The target is a GIY-YIG domain-containing protein from Paenibacillus, or possibly one domain of it.

Target sequence: MEKSKRKELAYNYAHSHRPMGVYRIVNTRNDKAFVGSSLNLDGVWNKHKFMLDIGNHDNKALQADWKEYGEKAFVFEILEQIKPEEDFVAEVSELAKYRKLLPDMENKWLEQLSPYGDRGYLKKK

Starting nanobody sequence: QLQLVESGGGLVQAGGSMRLSCAASRNIKYFEVGWHRQAPGKQRELVAKILADYPTYADSVKGRFTISRDNTKNTVYLQMNSLKVEDTAVYYCAATGRKNGRTYWGQGTQVTVSS

The predicted pose of the binder on its target:
């Protein structure tokens, strides 16, 4: 990659930074939660909503409540964000660092929130 | 073991402002932390709580009170504006750690609003 092109990519990412982190989806009618993590918090809620709207979401309990209560019953909340370093470039090698961090962050929130059984849509391992 | 110490209470005139602090003995980043109050002859009621950056408020204080947290200081704050005589109570800090299911309570701080 040309030096000027790499500089342009770094500039664009510094000014259009995509947050990464841990989130929850809460059903406000029964207080059940789904907890997850993402390298792109801006897009993850739309992906969930799309899969739920077409009836193809992997989480069957969440899918059933989406159908019963409707989209307006649910809220998306960012529990914790990682902001990349100033010089971060969204290359595969740089993202691998954050891919390793996110499961550990998610696990701490899972321990705290316990989104299982009556409290949520996840199953304990 | 988590210990919570409230401070900042006292006497204030109606229409005034006051900030309460709840200092925790260890990291409360993952805790749901809140303020409850108990007026004489009444049951303890939730005033405000915060999980991550998401506060929840009782209807009676919405728009007047603001809860916030500083995880680097292990402290949660309650900014109380436009105080009313009805806000007179002992204010308690509470933290809930779902990992062990426990709720930890402070000893309380008195807030008295005079007309």
């Amino acid at each position: 990659m040309e030096k000027s092109k790499r500089k342009e990519l770094a500039y664009n990412y510094a000014h259009s930074h995509r947050p990464m982190g841990v989130y929850r989806i809460v059903n406000t009618r029964n207080d059940k939660a789904f907890v997850g993590s993402s390298l792109n918090l801006d897009g993850v809620w739309n992906k969930h909503k799309f899969m739920l709207d077409i009836g193809n979401h992997d989480n069957k309990a969440l899918q059933a409540d989406w159908k019963e209560y409707g989209e307006k019953a649910f809220v998306f909340e960012i529990l914790e964000q990682i902001k990349p370093e100033e010089d971060f470039v969204a290359e595969v090698s740089e993202l691998a660092k954050y891919r390793k961090l996110l499961p550990d962050m998610e696990n701490k929130w899972l321990e705290q929130l316990s989104p299982y059984g009556d409290r949520g849509y996840l199953k304990k391992k | 073991q988590l210990q919570l110490v409230e401070s900042g209470g006292g006497l204030v005139q109606a229409g005034g402002s006051m900030r309460l602090s709840c200092a925790a003995s260890r990291n409360i980043k993952y805790f749901e932390v809140g303020w409850h109050r108990q007026a004489p002859g009444k049951q303890r009621e939730l005033v405000a709580k915060i999980l991550a950056d998401y506060p929840t408020y009782a209807d009676s204080v919405k728009g007047r009170f603001t809860i916030s947290r500083d995880n680097t200081k292990n402290t949660v704050y309650l900014q109380m504006n436009s105080l009313k005589v009805e806000d007179t109570a002992v204010y308690y800090c509470a933290a809930t750690g779902r990992k062990n299911g426990r709720t930890y309570w402070g000893q309380g701080t008195q807030v008295t609003v005079s007309s």

The target's site spans strand residues R24 and V75 to Q81, helix residues K108, W109 and E111 to L113, and loop residues S114 and R119. Numbering is sequential along each chain and follows no antibody scheme. Every substitution is in the nanobody, and each mutant is built on and compared with the best design so far. All structures and outcomes are predictions, with no binding measurements behind them.

The starting nanobody has no reliable pose, so the contacts of A52 in CDR2 and R98 in CDR3 are unknown. What does A52G+R98P do?

Result: The pair is predicted to stabilize the complex and is carried forward. A pose emerges in which G52 grazes target L79 and W109, while P98 rests against target Q112. Glycine may relieve crowding and proline may stiffen CDR3, but their effects cannot be separated.

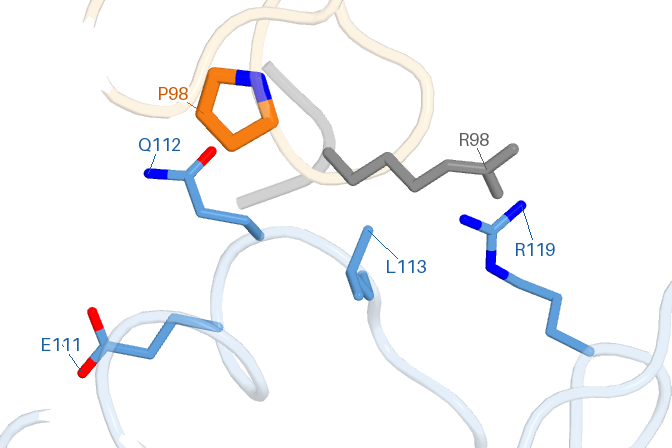
R98P near target E111, Q112, L113 and R119, with the old side chain gray, the new one orange and target residues blue. Each close-up shows one of several predicted models, with close polar atoms joined by dashes; the text follows the consensus of the predictions, so the two can differ.

Y30 in CDR1 lies against target K108, W109 and Q112, and L51 in CDR2 against target L79 and W109. How does Y30V+L51F fare?

Result: This mutant is predicted to destabilize the complex greatly, leaving no dependable pose. Shrinking one side chain or enlarging the other could spoil the fit around target W109.

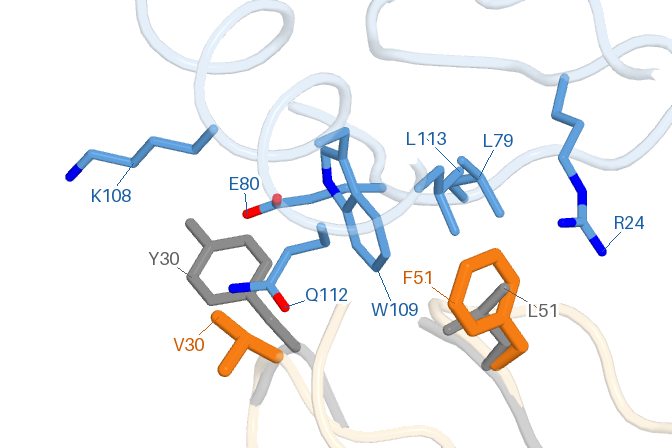
Y30V+L51F overlaid on the earlier pose, near target L79, K108, W109 and Q112.

What if Y30L alone replaces the ring that meets target K108, W109 and Q112?

Result: Strong destabilization is predicted, and the nanobody can no longer be placed reliably. Leucine is hydrophobic but probably lacks the reach and flat face to cover this helix.

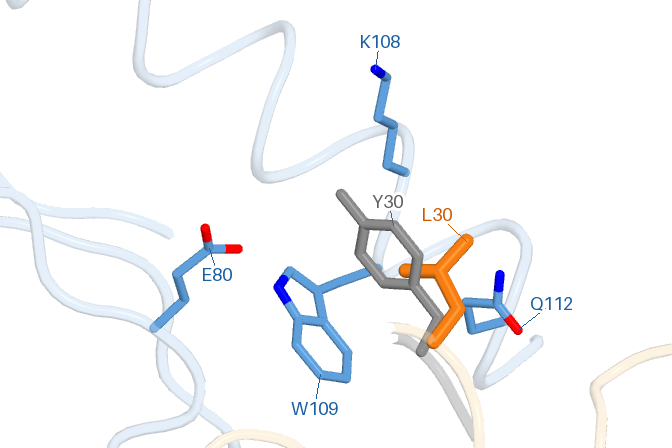
Y30L overlaid on the earlier pose, beside target K108, W109 and Q112.

K99 in CDR3 only brushes target E111 and Q112. What follows from K99I?

Result: The substitution is predicted to destabilize the complex severely, and the pose becomes uncertain. Such light contacts do not explain the loss, though lysine's charge may complement target E111, or isoleucine may distort the loop.

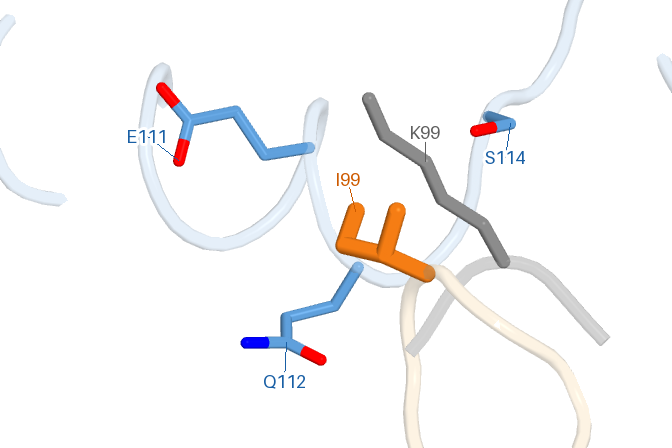
K99I on the earlier pose, with target E111, Q112 and S114.

Y30I sets a β-branched side chain where tyrosine touches target K108, W109 and Q112. What happens?

Result: The complex is predicted to be far less stable, with no clear pose. As with leucine, hydrophobicity alone seems unable to replace the ring.

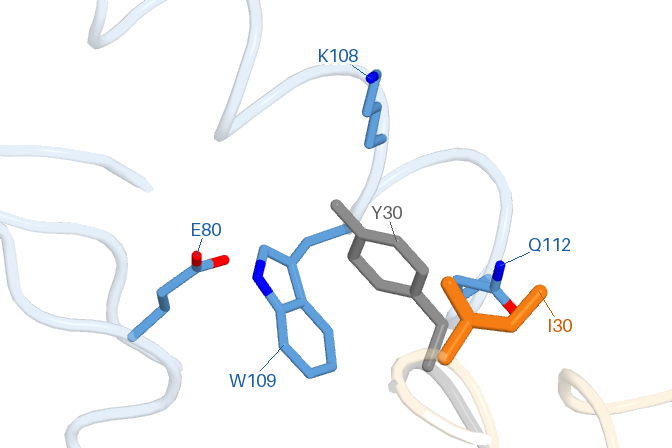
Y30I on the earlier pose, facing target K108, W109 and Q112.

D53 in CDR2 contacts target L79, and their backbones share a hydrogen bond. With Y30 sitting on the target helix, what is the effect of Y30Q+D53Y?

Result: Together they are predicted to destabilize the complex sharply, and no trustworthy contacts remain. Losing Y30 may be enough to explain this, so D53Y cannot be judged separately.

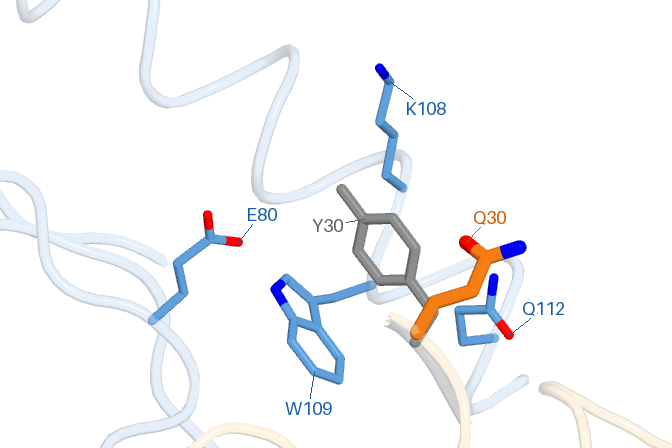
Y30Q overlaid on the earlier pose, near target K108, W109 and Q112.

Y30 and G52 both reach target W109, the glycine only lightly. How does the complex respond to Y30N+G52R?

Result: A large destabilization is predicted, without a settled pose. The short, polar asparagine, the bulky arginine or both could be responsible.

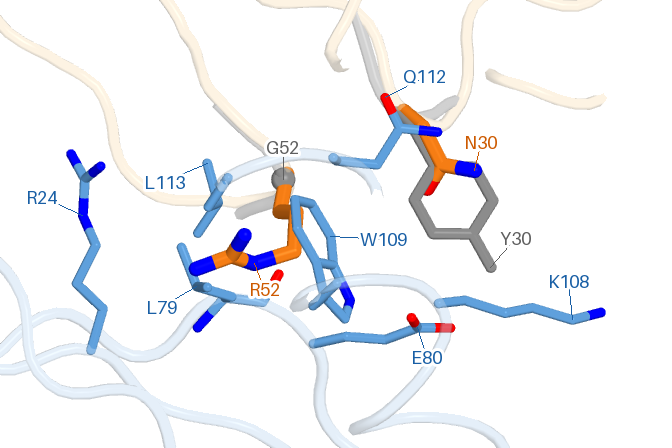
Y30N+G52R on the earlier pose, among target L79, K108, W109 and Q112.

What does G52R do by itself, at the glycine that skims target L79 and W109?

Result: Even with Y30 intact, it is predicted to destabilize the complex greatly, and the placement is unreliable. A long, charged side chain may not fit beside these hydrophobic residues, or the loop may need glycine's backbone freedom.

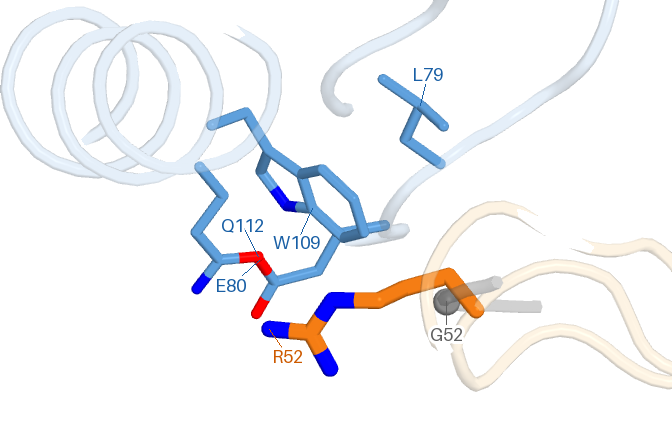
G52R with target L79, E80, W109 and Q112.

Y54 in CDR2 leans on target E77, and Y30 on target K108, W109 and Q112. What comes of Y30R+Y54F?

Result: The prediction is a much less stable complex with no defined pose. Arginine could be repelled by target K108, while the effect of removing the hydroxyl from Y54 is not isolated.

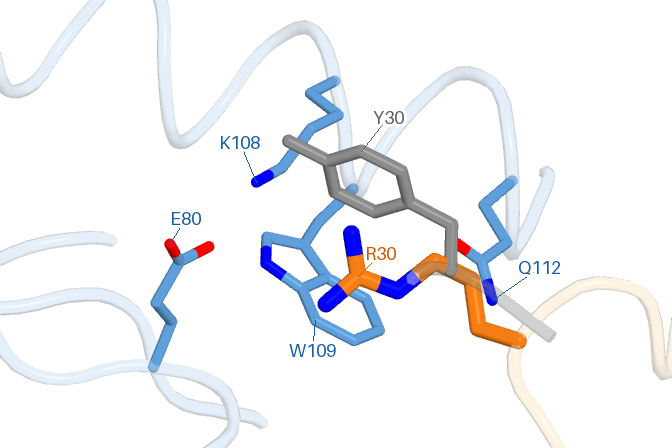
Y30R with target E80, K108, W109 and Q112.

D53K reverses the charge of the residue whose backbone pairs with target L79. Which way does stability move?

Result: D53K is predicted to destabilize the complex, and its pose is in doubt. Lysine could in principle make the same backbone bond, so its length or positive charge is the likelier problem.

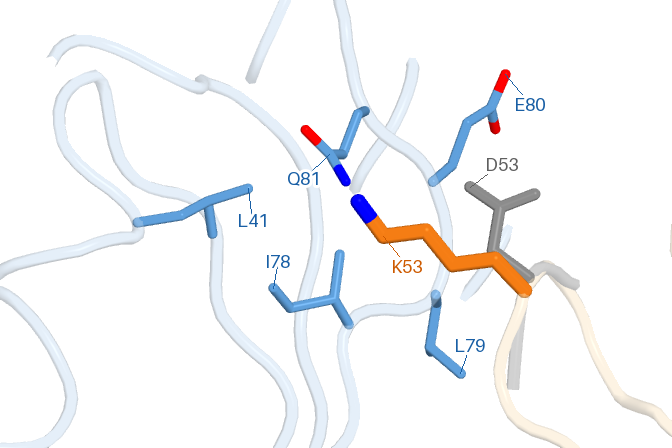
D53K on the earlier pose, along target I78 to Q81.

Y30E puts an acid in place of the ring touching target K108, W109 and Q112. How does it compare?

Result: It is predicted to destabilize the complex heavily, with no credible pose. Any attraction to target K108 apparently cannot make up for the lost aromatic packing.

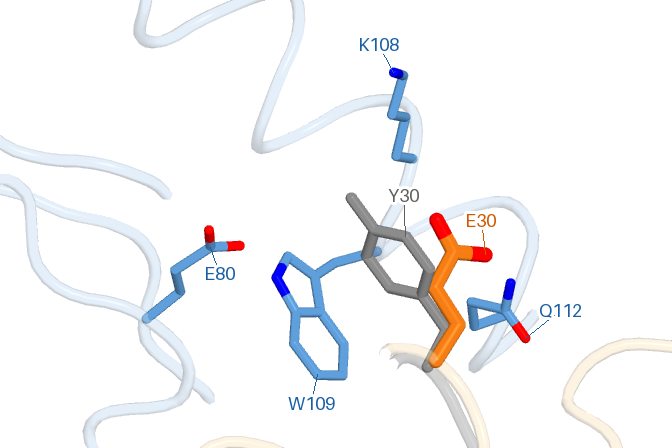
Y30E on the earlier pose, beside target E80, K108, W109 and Q112.

L51 nestles against target L79 and W109. What happens with L51F alone?

Result: Severe destabilization is predicted, and the new contacts cannot be assigned. Both side chains are hydrophobic, which suggests that phenylalanine's larger, rigid shape suits this spot poorly.

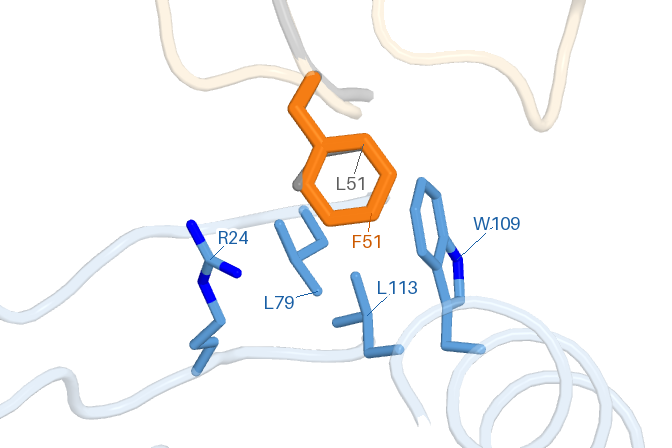
L51F overlaid on the earlier pose, near target R24, L79, W109 and L113.

D53 touches target L79 and bonds to its backbone. What does the nonpolar substitution D53I bring?

Result: D53I is predicted to stabilize the complex and joins A52G+R98P in the best design so far. I53 keeps the backbone hydrogen bond and now packs against target I78 and Q81. Isoleucine favors an extended backbone, so it may support the strand pairing while adding nonpolar contact.

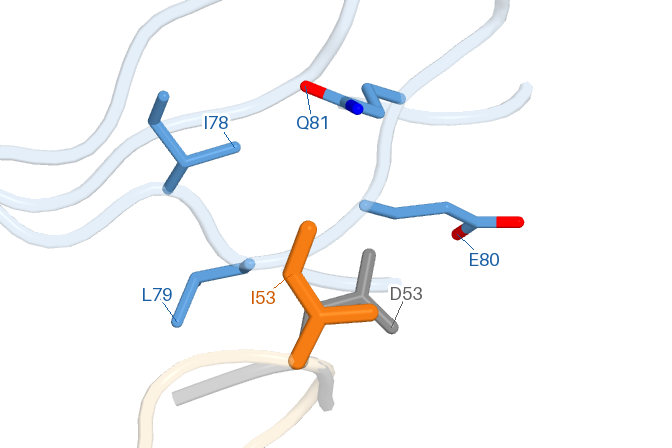
D53I alongside target I78, L79, E80 and Q81.

N100 in CDR3 makes no lasting contact with the target. What is expected of N100D?

Result: Predicted stability is essentially unchanged, and the substitution is not kept. D100 also has no steady partner, which probably explains why the charge is tolerated.

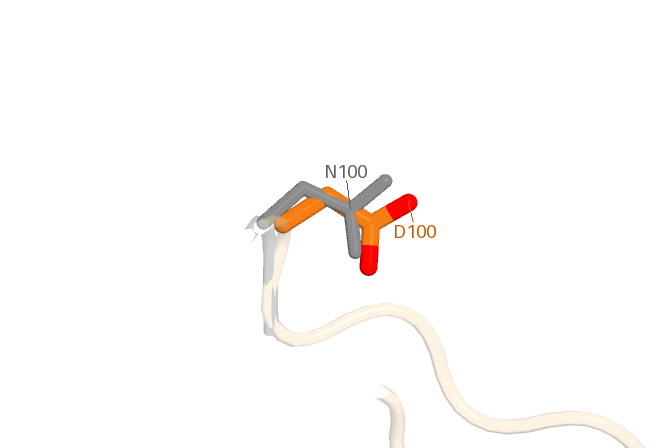
N100D, with no target residue close enough to draw.

I53 lies along target I78, L79 and Q81, while K99 lightly meets target E111 and Q112. How does I53K+K99D fare?

Result: The pair is predicted to destabilize the complex strongly, leaving the pose unresolved. K53 may forfeit isoleucine's packing and D99 may repel target E111, but their shares are unknown.

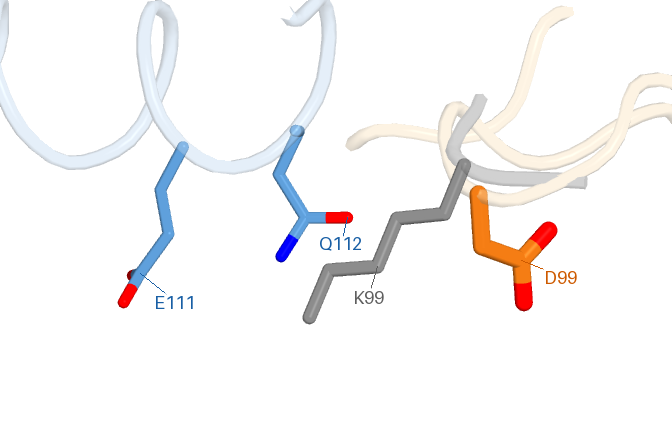
K99D on the earlier pose, next to target E111 and Q112.

Y54 rests its ring on target E77. What does the smaller amide of Y54N do there?

Result: This mutant is predicted to destabilize the complex. N54 still touches target E77 and even gains a hydrogen bond to it. That bond must compete with water and may be worth less than tyrosine's broad surface.

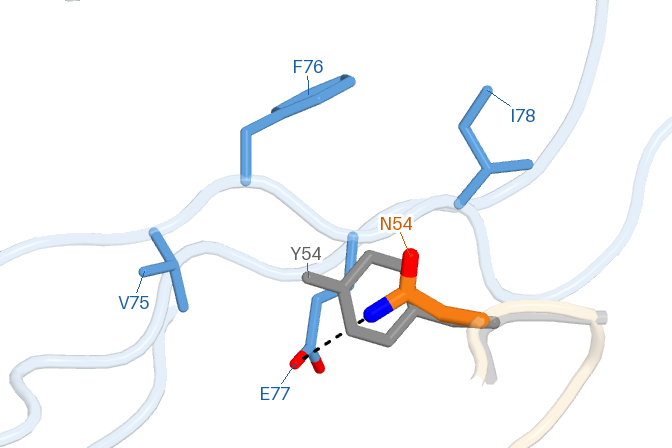
Y54N with target V75, F76, E77 and I78.

G97 in CDR3 has no steady partner on the target. What follows when G97I gives it a side chain?

Result: G97I is predicted to stabilize the complex greatly and is kept. I97 makes no lasting target contact either, but other residues shift. P98 trades its packing on target Q112 for L113, K99 settles against target S114, and I53 adds packing on target L79. The effect is probably indirect, with isoleucine restricting CDR3 to a shape that fits the site.

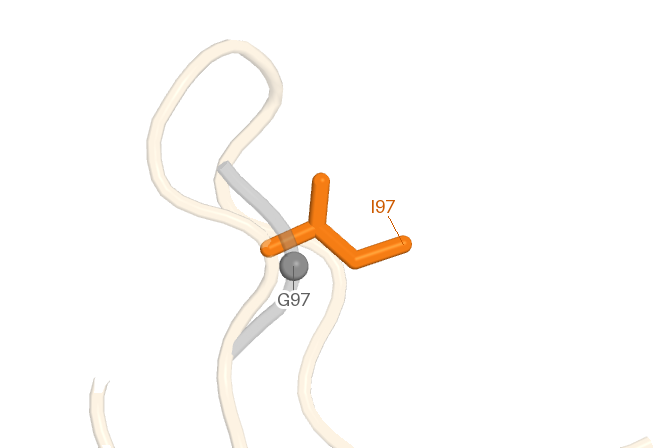
G97I, with no target residue near enough to show.

The best design overall carries A52G+D53I+G97I+R98P. It has a confidently modelled interface and is predicted to form a far more stable complex than the starting nanobody.

Final sequence: QLQLVESGGGLVQAGGSMRLSCAASRNIKYFEVGWHRQAPGKQRELVAKILGIYPTYADSVKGRFTISRDNTKNTVYLQMNSLKVEDTAVYYCAATIPKNGRTYWGQGTQVTVSS

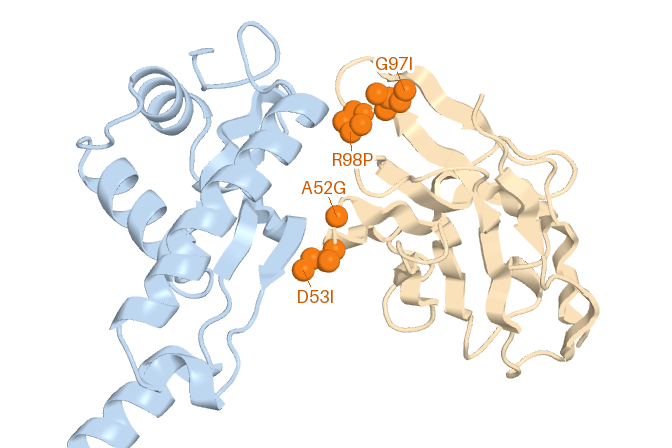
The whole final complex, with the target pale blue, the nanobody pale orange and side chains that differ from the start as orange spheres.

The predictions favor a binder that covers target L79 and W109 with closely fitted side chains. Tyrosine is preferred at binder position 30, against target K108, W109 and Q112. Every mutant with an aliphatic, polar or charged replacement fares far worse, although other aromatics are untested. Position 51 favors leucine over phenylalanine, and position 52 glycine over arginine.

Along the target strand, the models favor isoleucine at binder position 53, which packs against target I78, L79 and Q81 and bonds to the L79 backbone. Binder Y54 covers target E77, and binder K29, never varied here, forms a salt bridge with target E80.

In CDR3, the favored run is I97, P98 and K99, probably in large part for the shape it gives the loop. The backbones of P98 and K99 hydrogen-bond to target R119, and that of K99 also pairs with the backbone of target Q112. Position 100 accepts either asparagine or aspartate. The predictions argue against losing the ring at 30 or 54, adding bulk at 51 or 52, placing lysine at 53, and replacing K99 merely because its contacts look slight.